Biochemist: This site on the PTS IIA-like nitrogen regulatory protein PtsN, from Chromatiales, mixes leucines and alanines with arginines, histidines and other polar groups. How does a minibinder cover the greasy parts without leaving polar atoms buried and unpaired?

The target is: MEISDIIETKRIACNADVTSKKRVLELMSELMGHDQNDAPTSAIFDSLFERERLGSTGLGNGIAIPHGRIKQSKRPIGAFALIHDGVDFDAPDNQPVDLVFGLVVPEESTAEHLQILAQLATRLNNPVVCEQLRRCHSSSELLAVLTEAPPAQVAS

The starting binder is: SRRRRQLKIRVYELATEAANAVLKNPPSPERTRAINFIYGIWVRPTKSEEELEEQIKRLEELIEEFQ

Structural biologist: We can compare each replacement with the working design, the best so far. All structures and binding outcomes here are computed, not measured in the lab.

Biochemist: Take Ile9 to Val, in the binder's first helix. The isoleucine rests against target Pro92.

Structural biologist: That is expected to reduce affinity. Valine still meets Pro92 but, being a carbon smaller, probably covers it less well.

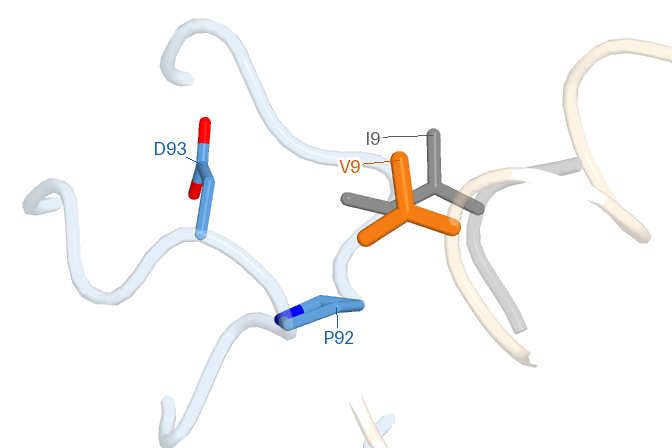
Ile9 to Val, with the old side chain gray, the new one orange, and target Pro92 and Asp93 blue. These views use one predicted model apiece and draw its polar contacts as dashes; some don't hold up in repeat predictions, and the text doesn't count them.

Biochemist: Further along that helix, Leu23 touches target Leu114 and Gln115. What about Leu23 to Val?

Structural biologist: It is computed to be unfavorable. Valine makes no lasting contact, apparently lacking the reach.

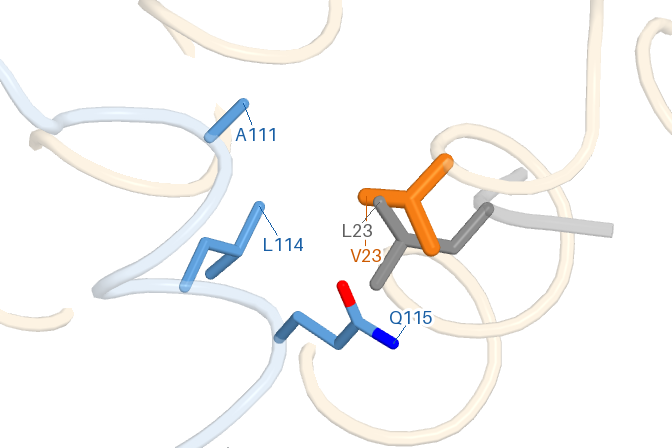
Leu23 to Val, beside target Ala111, Leu114 and Gln115.

Biochemist: And Ile35 to Leu, in the second helix, where the binder meets target Ala111 and Leu114?

Structural biologist: That is predicted to destabilize the complex. Leucine keeps those partners, but binder Pro45 loses touch with target Arg51, so the different branching may shift how the binder sits.

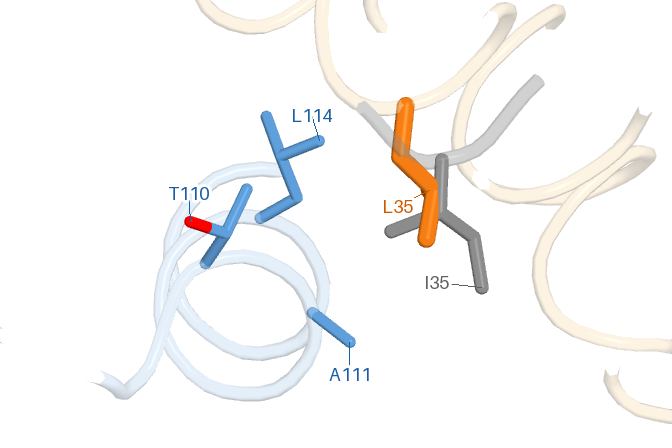
Ile35 to Leu, beside target Thr110, Ala111 and Leu114.

Biochemist: Ala19, in the binder's first helix, also lies against target Leu114. How does Ala19 to Val fare?

Structural biologist: The variant is expected to be a far weaker binder. It has no reliable placement on the target, perhaps because there is no room for the extra methyl groups.

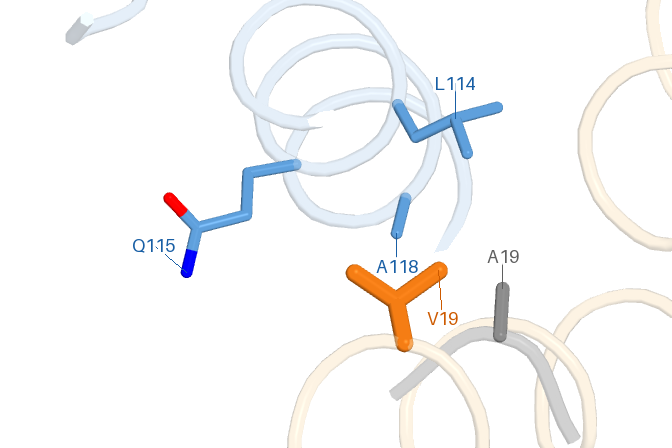
Ala19 to Val, near target Leu114, Gln115 and Ala118.

Biochemist: Glu49, in the binder's third helix, has no consistent target contact. What does Glu49 to Ile do?

Structural biologist: It is computed to be favorable and joins the working design. Isoleucine has no consistent partner either, so contacts don't explain the gain.

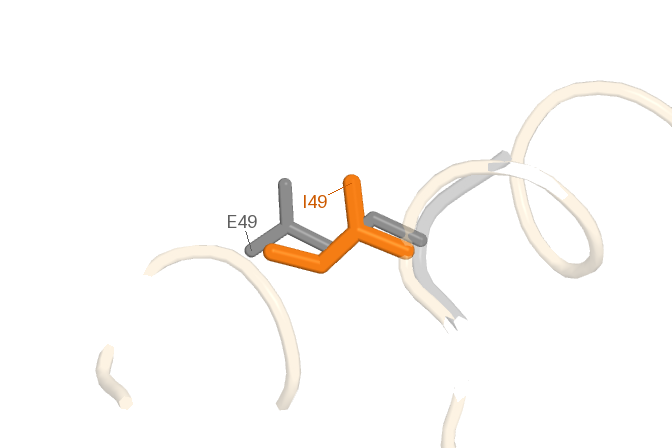
Glu49 to Ile, with no target residue close enough to draw.

Biochemist: Next is Tyr39 to Val, in the second helix. The tyrosine lies against target Arg69, Thr110, His113 and Leu114, and hydrogen bonds to His113.

Structural biologist: That is predicted to destabilize the complex greatly. No dependable bound arrangement emerges. Valine is probably too short for this patch, and its side chain cannot hydrogen bond.

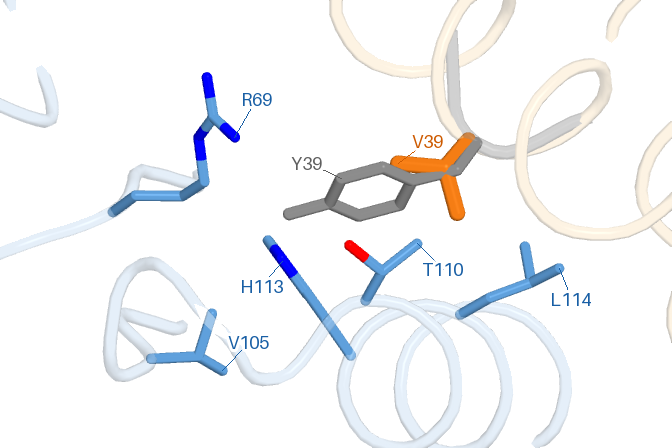
Tyr39 to Val, laid onto the earlier design's pose, with target Arg69, Thr110, His113 and Leu114.

Biochemist: What of Glu54 to Ala? This third-helix glutamate has no regular partner on the target.

Structural biologist: It is expected to enhance affinity and is kept. Alanine adds no lasting contact. Its preference for helices might help the fold, but that is conjecture.

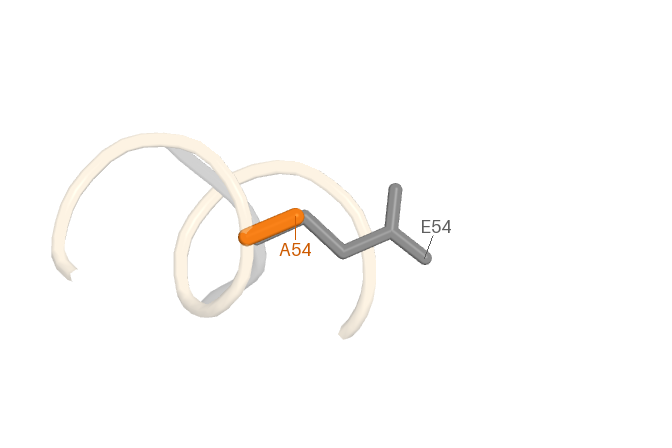
Glu54 to Ala, with no target residue near enough to show.

Biochemist: Back to binder Ile35, against target Ala111 and Leu114. What happens with Ile35 to Val?

Structural biologist: This is predicted to stabilize the complex and is carried forward. Valine touches target Thr110 and Ala111, while binder Tyr39 picks up target Leu117 and loses its hydrogen bond to His113. A side chain smaller than isoleucine or leucine may let the helix settle better.

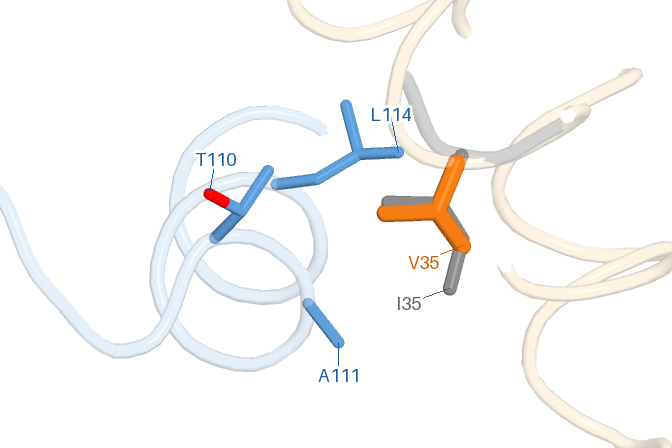
Ile35 to Val, beside target Thr110, Ala111 and Leu114.

Biochemist: Consider Arg5 to Gln, in the first helix. On the target, the arginine forms a salt bridge with Asp90, touches Pro92, and hydrogen bonds to Asn94 and the Ala91 backbone.

Structural biologist: The variant is expected to be a weaker binder. Glutamine keeps Pro92 and Asn94, and binder Val35 gains target Leu114, but losing the salt bridge and backbone bond probably outweighs that.

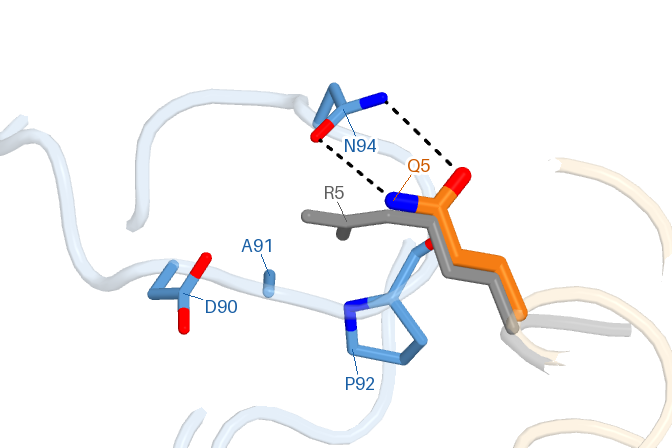
Arg5 to Gln, with target Asp90, Ala91, Pro92 and Asn94.

Biochemist: Binder Leu23 now touches target Ala111, Leu114 and Gln115. How about Leu23 to Glu?

Structural biologist: That is computed to be highly unfavorable, and the binder's placement becomes uncertain. Stripping water from a carboxylate against this largely nonpolar surface is likely costly.

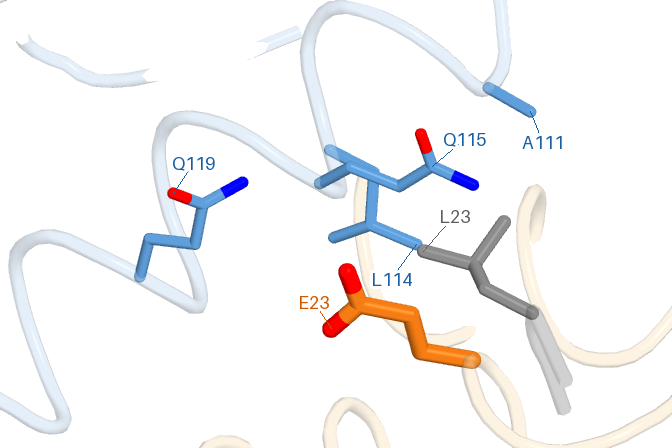
Leu23 to Glu, near target Ala111, Leu114, Gln115 and Gln119.

Biochemist: And Ile38 to Met? That second-helix isoleucine leans on target Leu114.

Structural biologist: It is expected to reduce affinity sharply. Methionine still touches Leu114, binder Val35 now does too, and binder Tyr39 regains its bond to target His113, so the contacts don't explain the loss. Methionine's flexibility may contribute.

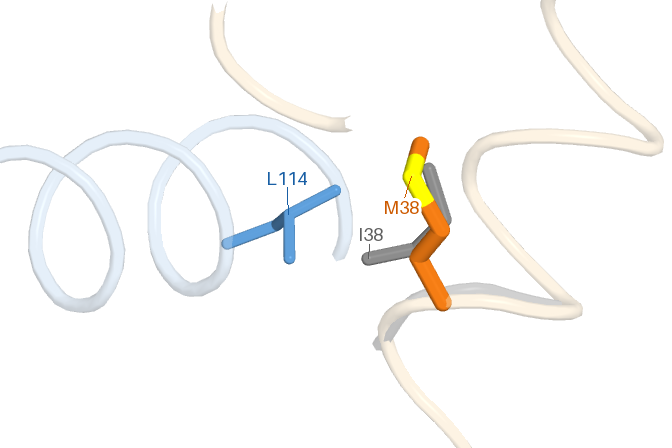
Ile38 to Met, beside target Leu114.

Biochemist: What does Ile9 to Tyr do, where the isoleucine meets target Pro92?

Structural biologist: It is predicted to destabilize the complex severely. Tyrosine keeps Pro92 and hydrogen bonds to target Asn61, and binder Val35 gains target Leu114. The ring may fit poorly despite these additions, and a new hydrogen bond often just replaces one with water.

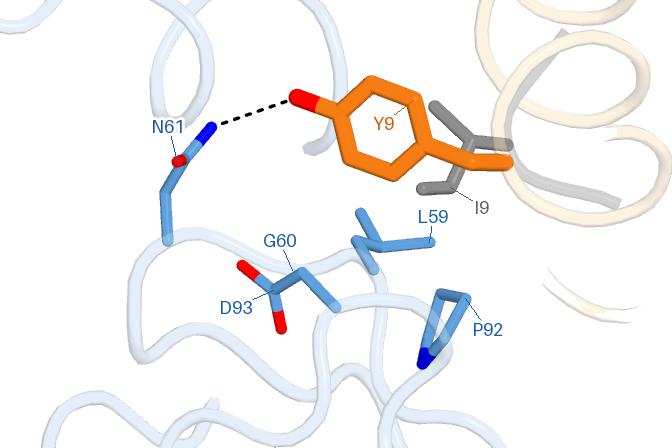
Ile9 to Tyr, near target Leu59, Asn61, Pro92 and Asp93.

Biochemist: Binder Trp42, in the second helix, contacts target Leu59, His67, Leu117 and Ala121, and its backbone hydrogen bonds to target Arg51 and His67. What about Trp42 to Phe?

Structural biologist: That variant is expected to be a much weaker binder. The backbone bonds survive, but the ring touches only target Leu114 and Leu117, and binder Val35 loses target Thr110. Phenylalanine seems unable to span the surface that the indole covers.

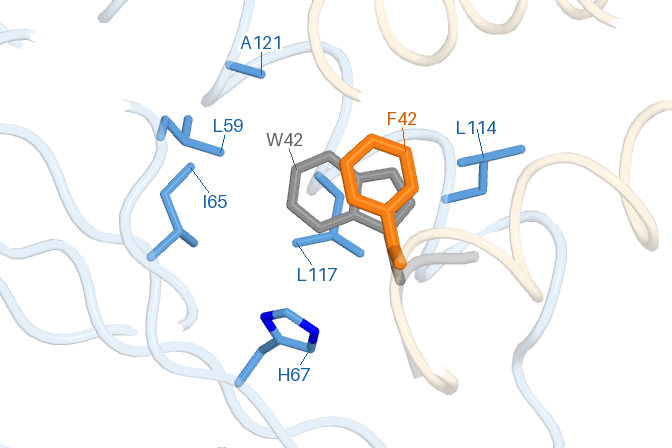
Trp42 to Phe, among target Leu59, His67, Leu114, Leu117 and Ala121.

Biochemist: Binder Tyr39 now lies against target Arg69, Thr110, His113, Leu114 and Leu117. How does the Tyr39 to Glu trial go?

Structural biologist: It is expected to enhance affinity and enters the working design. Glutamate forms a salt bridge with Arg69, hydrogen bonds to His113, and still touches Thr110 and Leu114. Binder Val35 gains target Leu114, and a close approach between the positive charges of binder Arg44 and target Arg69 disappears. Unlike valine, glutamate appears to offer both reach and a complementary charge.

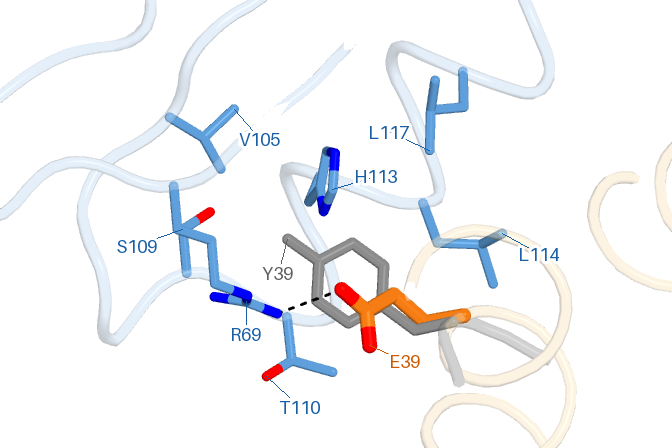
Tyr39 to Glu, among target Arg69, Thr110, His113, Leu114 and Leu117.

Biochemist: And Ile9 to His, at the contact with target Pro92?

Structural biologist: It is computed to be unfavorable. Histidine leaves Pro92 and only grazes target Leu59, suggesting that a polar ring substitutes poorly for the aliphatic chain.

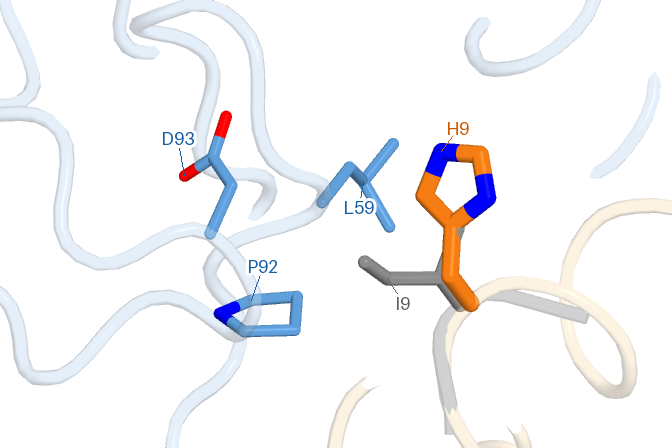
Ile9 to His, near target Leu59, Pro92 and Asp93.

Biochemist: Lys47, in a binder loop, just brushes target Leu54. What comes of Lys47 to Met?

Structural biologist: It is expected to reduce affinity greatly. Methionine has no persistent target contact, while binder Arg5 gains one with target Asn94. These small changes don't account for so large an effect.

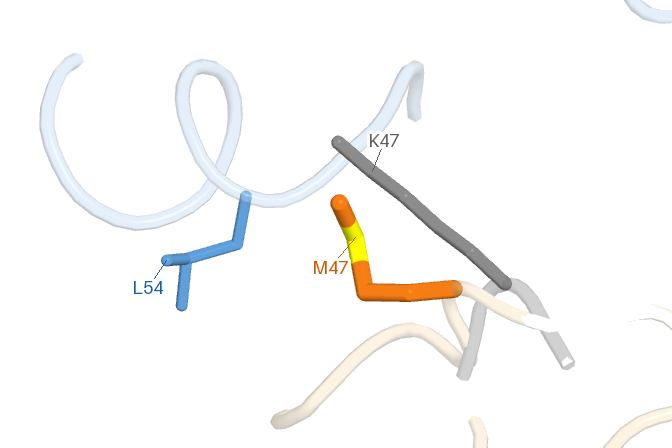
Lys47 to Met, near target Leu54.

Biochemist: How about Ile9 to Trp, again where isoleucine rests on target Pro92?

Structural biologist: That is predicted to destabilize the complex. Tryptophan reaches target Asp93 as well as Pro92, but with smaller and larger residues both falling short, shape seems to matter more than size.

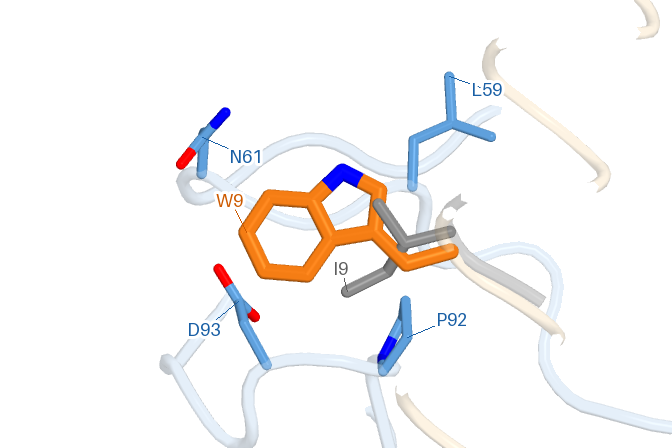
Ile9 to Trp, near target Leu59, Asn61, Pro92 and Asp93.

Biochemist: Thr16, in the binder's first helix, sits against target Ala121 and Thr122. What about Thr16 to Ser?

Structural biologist: It is computed to be strongly unfavorable. Serine only skims target Ala118, Ala121 and Thr122, so threonine's methyl group probably supplies the close fit.

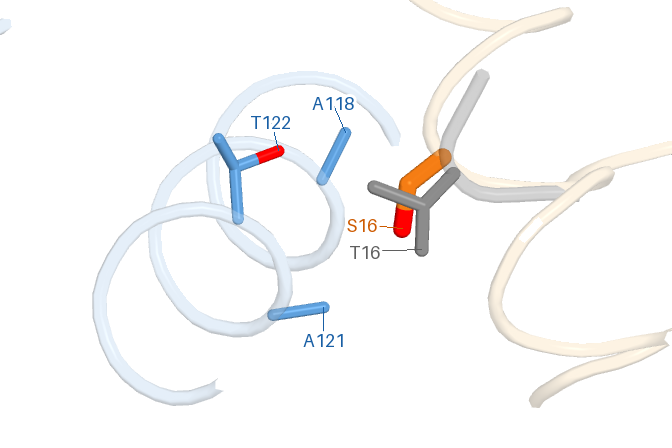
Thr16 to Ser, beside target Ala118, Ala121 and Thr122.

Biochemist: Which design comes out best overall?

Structural biologist: The one combining Ile35 to Val, Tyr39 to Glu, Glu49 to Ile and Glu54 to Ala. It is expected to be a far stronger binder than the starting design, and its interface is predicted with confidence.

Its sequence is: SRRRRQLKIRVYELATEAANAVLKNPPSPERTRAVNFIEGIWVRPTKSIEELEAQIKRLEELIEEFQ

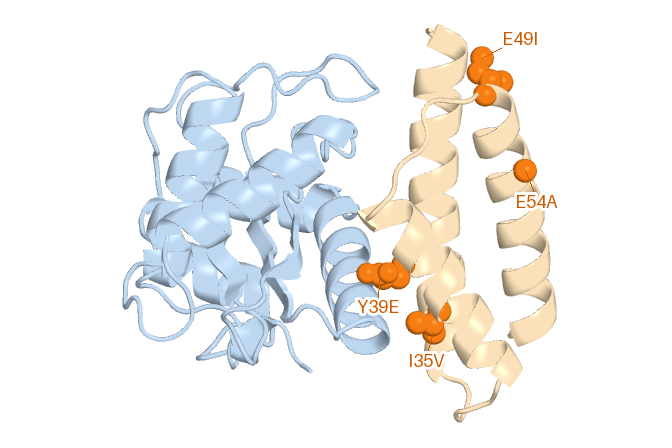
The whole final complex, with the target pale blue, the binder pale orange, and side chains that differ from the start as orange spheres.

Biochemist: So what does this target want from a binder?

Structural biologist: The predictions favor closely sized nonpolar side chains around target Leu114: the binder's small Ala19, longer Leu23, and beta-branched Val35 and Ile38. They also favor the broad ring of Trp42 across target Leu59, His67, Leu117 and Ala121, Thr16 against target Ala121 and Thr122, and Ile9 on target Pro92.

For the polar groups, they favor binder Glu39 facing target Arg69 and His113. Binder Arg5 is preferred to glutamine, although the final model shows it touching only target Pro92. Lys47, Ile49 and Ala54 in the binder are favored for reasons the contacts leave open. Its Tyr12, Asn20 and Pro45 also meet the target but remain untested.

The predictions argue against bulk at binder position 19, a shorter or acidic chain at 23, rings or valine at 9, leucine at 35, methionine at 38 or 47, valine at 39, and trimming 16 or 42.